Designing a nanobody against YjbQ

The target is the secondary thiamine-phosphate synthase enzyme YjbQ from a Candidatus Bathyarchaeota archaeon. The binding site consists mostly of loops and combines many acidic side chains with a hydrophobic patch. All structures and binding outcomes described here are computed, not measured.

Target sequence: MKIYGEYIKVESRKDEDLIDITDLVSKVVDRSGVSDGIVMIYTMHTTTGIVVNESEKGLTKDIVRFLSKLVPEDGEYMHHHFFREDGRMAVNAWAHLRSILVGMHTSLPISKGKIVIGTRQKVFLIDFDGPQTRSIYIQVIGI

Starting nanobody: EVQLVESGGGLVQAGGSLRLSCVASGITLEYNVLAWYRQPPGNERDWVATIYRRNTYYADSVKGRFTVSRDNAKNTLYLQMNSLEPEDTATYYCWDDRDRIWGQGTLVTVSS

Residues are numbered sequentially along each chain, not by an antibody convention. At the start, the binder's CDR2 loop faces the target's acidic Asp15, Glu16, Glu73, Asp74 and Asp129 and reaches its His80, Val91 and Trp94. CDR1 touches the target's Pro131 and joins the framework around Met89, while CDR3 runs alongside Arg88. Changes always refer to the binder.

The first mutant carries R54Q in CDR2 and is predicted to bind about as well as the starting design. Binder Arg54 forms a salt bridge with target Glu73, whereas glutamine finds no lasting partner. The bridge may be dispensable, or offset by new contacts from binder Arg98 to target Pro131 and Gln132. Arginine stays.

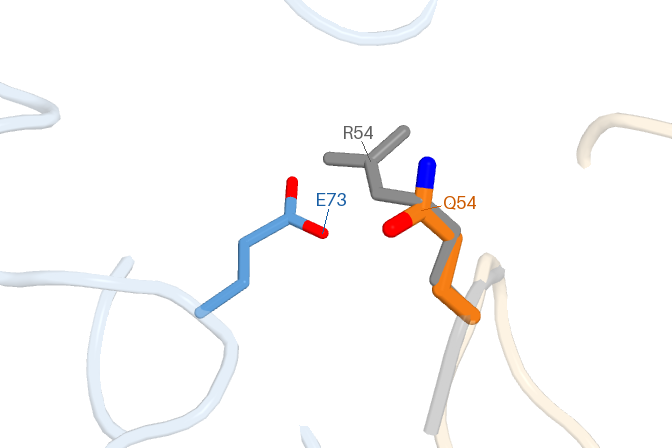
R54Q beside target Glu73, with the old side chain in gray, the new one in orange and the target in blue. Dashes in these pictures mark polar contacts in a single prediction; the description keeps to bonds found in a majority of the models.

Predicted binding after Y31R, R53A, R54I and D97E together is greatly reduced. The changes replace a tyrosine lying against target Asp15 and Pro131, both CDR2 arginines facing the acidic residues, and an aspartate bonded to target Arg88 and Met89. The mutant cannot be placed reliably, so no single change can be blamed, and none is kept.

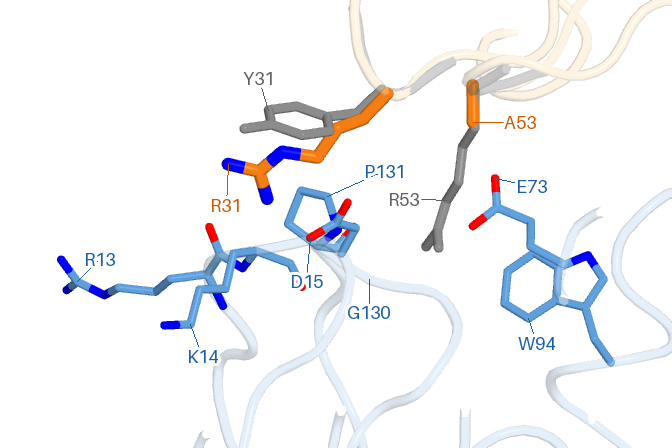
R53A and Y31R overlaid on the earlier design's pose, near target Asp15, Glu73, Trp94 and Pro131.

With Y31V, R53Y, Y57H and D97R, affinity is estimated to be far lower than that of the starting design. Binder Arg53 normally forms salt bridges with target Glu16, Glu73 and Asp129, and binder Tyr57 hydrogen-bonds to target His80. Losing these could be costly, but the new pose is too uncertain to tell. The set is dropped.

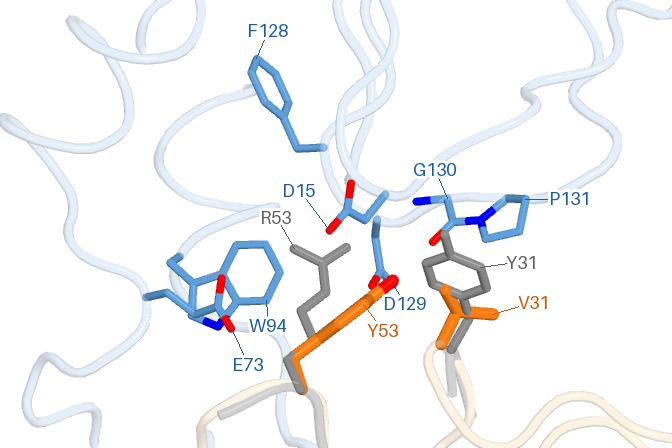
R53Y and Y31V overlaid on the earlier design's pose, near target Asp15, Glu73, Asp129 and Pro131.

When V33P is modeled in CDR1, the complex is stabilized. Valine touches target Met89 and Val91, while proline touches only Val91. Elsewhere, binder Arg98 gains contact with target Gln132 and binder Asn55 leaves target Asp74. These shifts do not clearly explain the gain; proline may instead hold the backbone in a suitable shape. This becomes the best design so far.

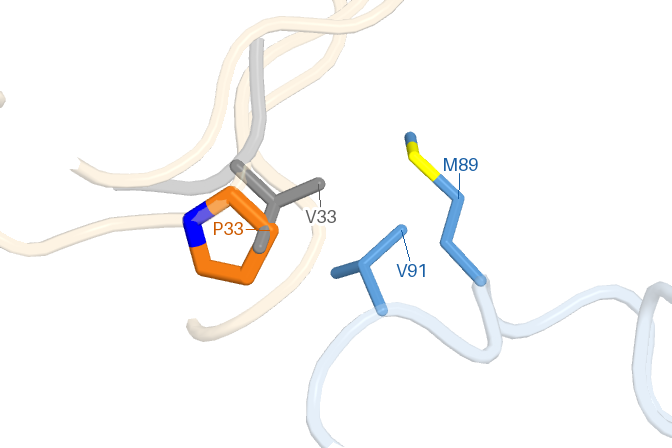
V33P beside target Met89 and Val91.

Judged against the best design so far, the R100G mutant's predicted hold is neither firmer nor looser. Binder Arg100, in CDR3, rests against target Arg88, bringing like charges together. Glycine removes that repulsion but also most of the contact, and the effects may cancel. The change is not adopted.

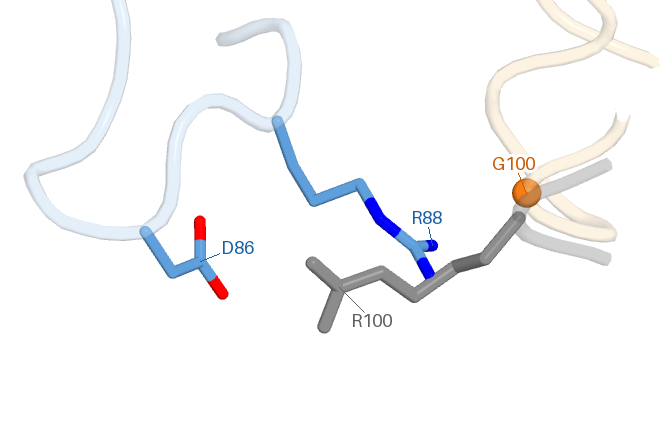
R100G near target Asp86 and Arg88.

Under R53N, R54F, Y57I and D97E, computed affinity falls steeply. The set removes the binder's positive charges near target Glu16 and Glu73, replaces the tyrosine bonded to target His80 and lengthens the acidic side chain beside target Met89. No dependable pose emerges to separate these effects, and the mutant is discarded.

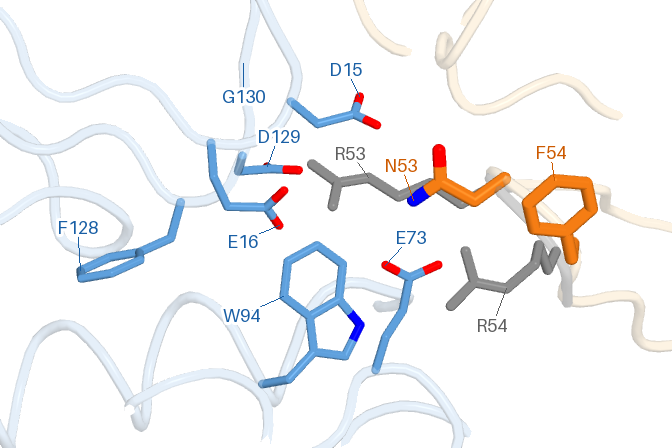
R53N and R54F overlaid on the earlier design's pose, near target Glu16, Glu73 and Trp94.

The binder carrying R54V is predicted to match the best design so far. In this background binder Arg54 only grazes target Glu73, and valine only grazes Glu73 and Asp74. Together with the glutamine result, this suggests a tolerant position. Arginine again stays.

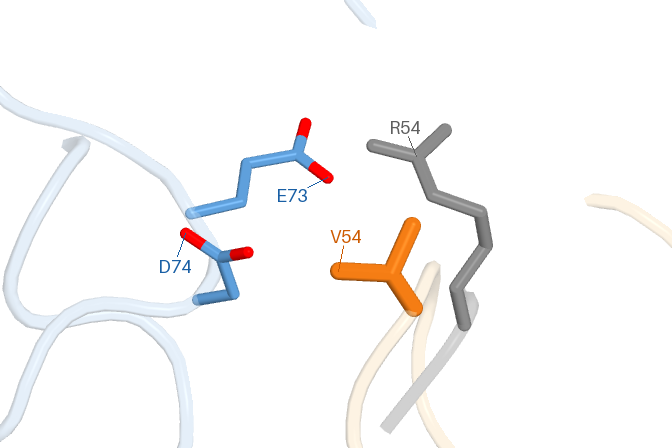
R54V beside target Glu73 and Asp74.

Predicted binding after R53I alone is reduced. Binder Arg53 forms salt bridges with target Glu16 and Glu73, hydrogen-bonds to the backbone of Asp15 and Phe128, and lies against Trp94. Isoleucine keeps only a nonpolar contact with Glu73. A short, uncharged side chain apparently cannot serve this acidic cluster, and the change is rejected.

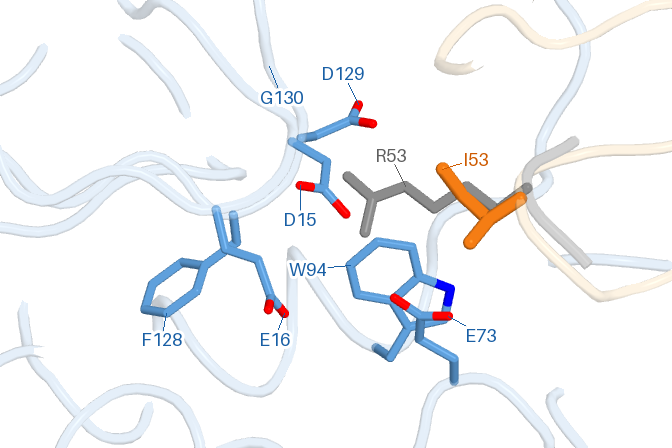
R53I among target Asp15, Glu16, Glu73, Trp94 and Phe128.

The R53Y mutant's affinity is estimated to be lower than that of the best design so far. Tyrosine touches target Glu73 and makes new hydrogen bonds to target Lys14 and the backbone of Gly130, but arginine's salt bridges and backbone bonds are gone. Both substitutions suggest that positive charge and reach matter here, and Arg53 remains.

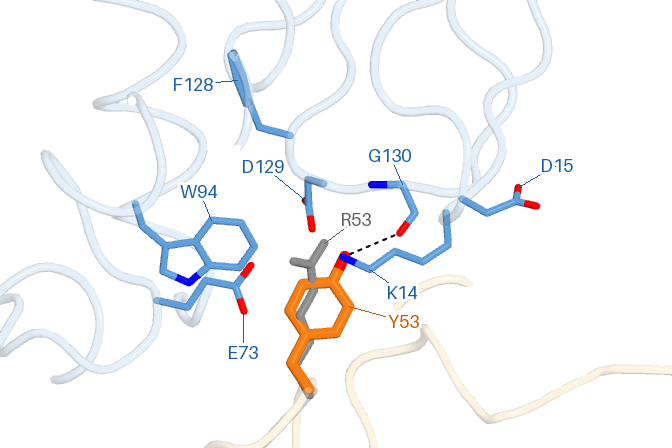
R53Y among target Lys14, Asp15, Glu73 and Gly130.

When A35P is modeled, the complex is strongly destabilized. Binder Ala35, at the end of CDR1, touches target Met89, while the proline mutant has no trustworthy placement. Proline lacks a backbone hydrogen-bond donor and may disturb the strand that supports this face of the nanobody. Alanine is retained.

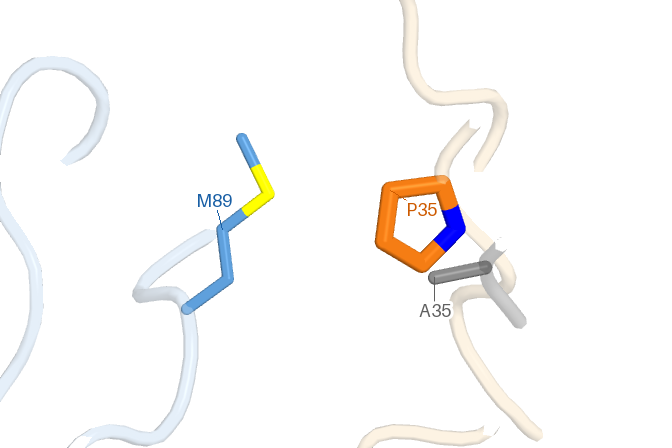
A35P beside target Met89.

The L34M mutant's predicted hold is about as firm as that of the best design so far. Neither side chain at this CDR1 position keeps contact with the target, probably because it points into the nanobody's core. A new bond from the backbone of binder Arg54 to target Glu73 brings no evident benefit, and leucine stays.

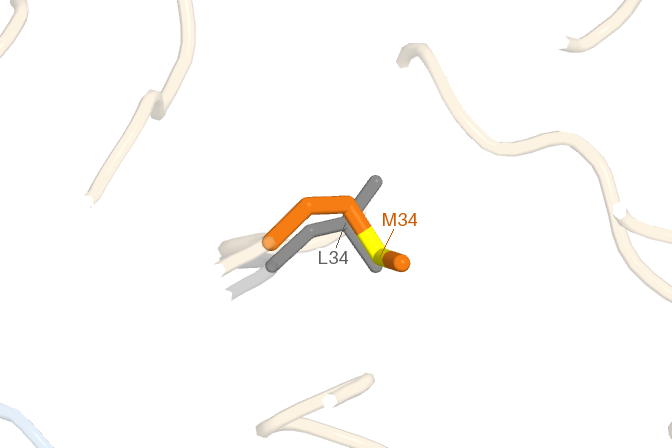
L34M, with no target residue close enough to be drawn.

Under Y52F, R53V, D97N and R100G, computed affinity drops sharply. The binder gives up the hydroxyl bonded to target Asp129 and the Arg53 salt bridges, along with the CDR3 charges beside target Arg88. Losing Arg53 probably contributes, given the single mutants, but the pose is unresolved and the other changes cannot be judged. The set is not carried forward.

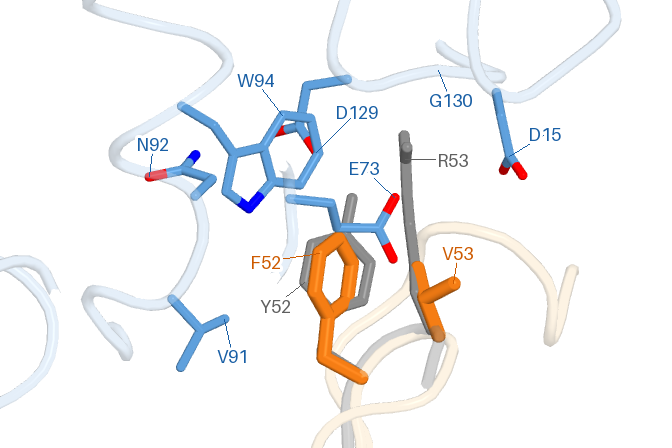
R53V and Y52F overlaid on the earlier design's pose, near target Glu73, Val91, Trp94 and Asp129.

The binder carrying Y52F, N55D, R98A and R100S is predicted to fall far short of the best design so far. The changes remove the hydrogen bond from binder Tyr52 and the salt bridge from binder Arg98, both to target Asp129, and introduce an acid near target Glu73. A more negative binder plausibly suits this site poorly, though there is no reliable pose to confirm that. The set is dropped.

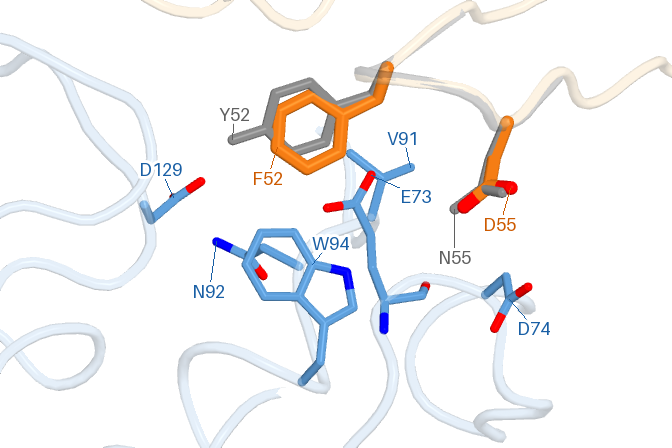
Y52F and N55D overlaid on the earlier design's pose, near target Glu73, Asp74, Trp94 and Asp129.

Predicted binding after D97N alone is improved. Like aspartate, asparagine touches target Arg88 and hydrogen-bonds to the backbone of Met89, although it loses a backbone bond to Arg88 and its close fit against Met89. Binder Arg100 gains a salt bridge with target Asp86, while binder Tyr57 leaves target Val91. A neutral amide that can donate hydrogen bonds may suit this backbone better than a carboxylate. This becomes the best design so far, although the same change was part of an unsuccessful combination.

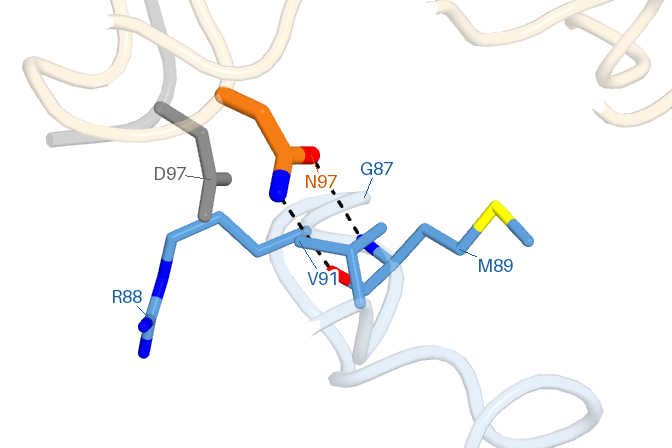
D97N beside target Gly87, Arg88, Met89 and Val91.

With Y52F alone, affinity is estimated to be lower than that of the best design so far. Phenylalanine still lies against target Val91 and Trp94 but cannot make tyrosine's hydrogen bond to target Asp129. The hydroxyl therefore appears to matter, and tyrosine stays.

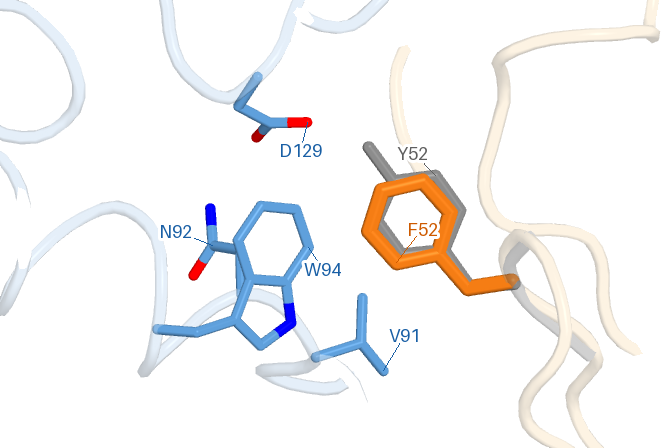
Y52F beside target Val91, Trp94 and Asp129.

When N55F is modeled, the complex is greatly destabilized. Binder Asn55 hydrogen-bonds to the backbone of target Glu73, whereas phenylalanine merely rests against Glu73 and Asp74. Binder Tyr57 also loses its contacts with target His80, suggesting that the ring displaces part of CDR2. A new salt bridge from binder Arg54 to target Asp74 does not compensate, and asparagine is retained.

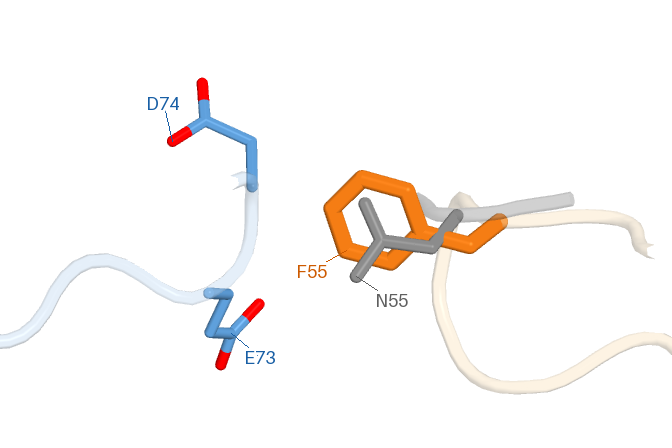
N55F beside target Glu73 and Asp74.

Judged against the best design so far, the Y52W mutant's predicted hold is much looser. Tryptophan keeps the contacts with target Val91 and Trp94 but, like phenylalanine, loses the bond to Asp129. Its bulk may explain the greater penalty, which comes despite a new salt bridge from binder Arg53 to target Asp15. Tyr52 remains.

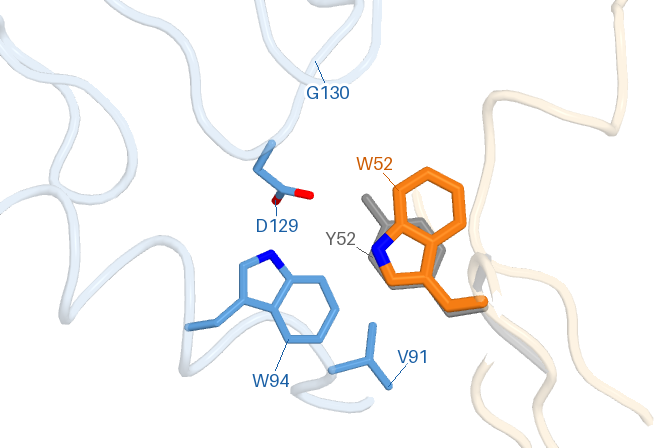
Y52W beside target Val91, Trp94, Asp129 and Gly130.

Under L29V, E30R, Y31F and R100G, computed affinity rises. In CDR1, position 29 stays clear of the target, while Arg30 forms a salt bridge with target Asp15 that glutamate could not. Phe31 keeps tyrosine's contact with target Pro131 but leaves Asp15. Gly100 gives up the bridge to target Asp86 and the like-charge pairing with Arg88. Binder Trp95 now reaches target Asp86 and Gly87, and binder Asn97 regains the backbone bond to Arg88. The charge reversal at position 30 is a plausible contributor, but no mutant isolates it. All four changes are kept.

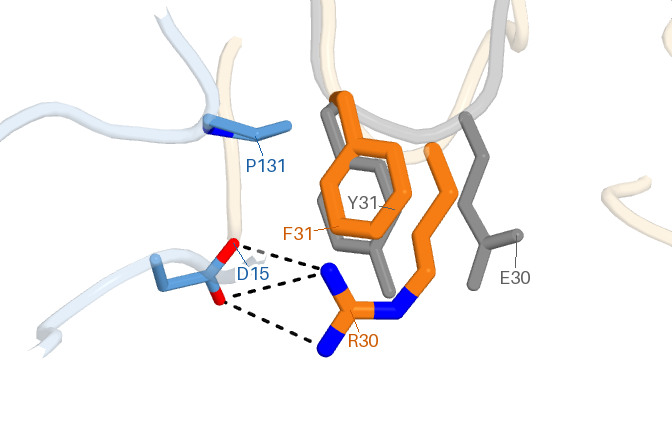
Y31F and E30R beside target Asp15 and Pro131.

This mutant is the best design overall, combining L29V, E30R, Y31F, V33P, D97N and R100G. It is predicted to bind far better than the starting design, with a confidently modeled interface.

Final nanobody: EVQLVESGGGLVQAGGSLRLSCVASGITVRFNPLAWYRQPPGNERDWVATIYRRNTYYADSVKGRFTVSRDNAKNTLYLQMNSLEPEDTATYYCWDNRDGIWGQGTLVTVSS

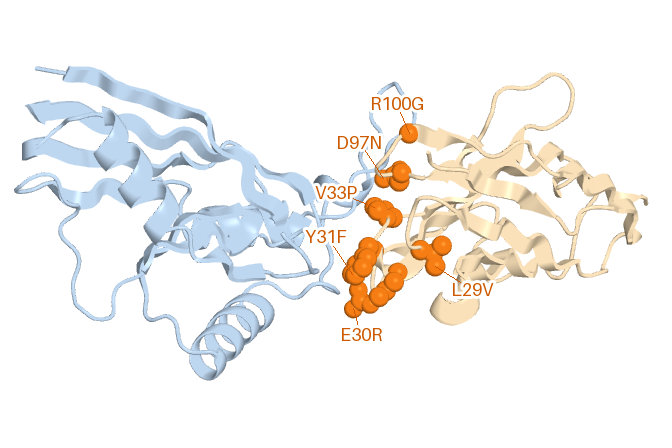
The final complex, with the target in pale blue, the binder in pale orange and side chains that differ from the start as orange spheres.

The predictions favor a binder that meets this target's acidic loops with positive charge and hydrogen-bond donors. The clearest preferences in CDR2 are arginine at 53 for target Glu16, Glu73 and Asp129, tyrosine at 52 to cover Val91 and Trp94 while bonding to Asp129, and a small polar asparagine at 55 for the Glu73 backbone. Proline is favored at binder position 33, beside target Val91, and neutral asparagine at 97, along Arg88 and Met89. Binder Arg30, Trp47, Tyr57, Trp95 and Arg98 also contribute contacts in the model, though none is tested alone. Positions 34, 54 and 100 tolerate the single substitutions tried. The predictions argue against proline at 35, a bulky ring at 55, phenylalanine or tryptophan at 52, and an uncharged residue at 53.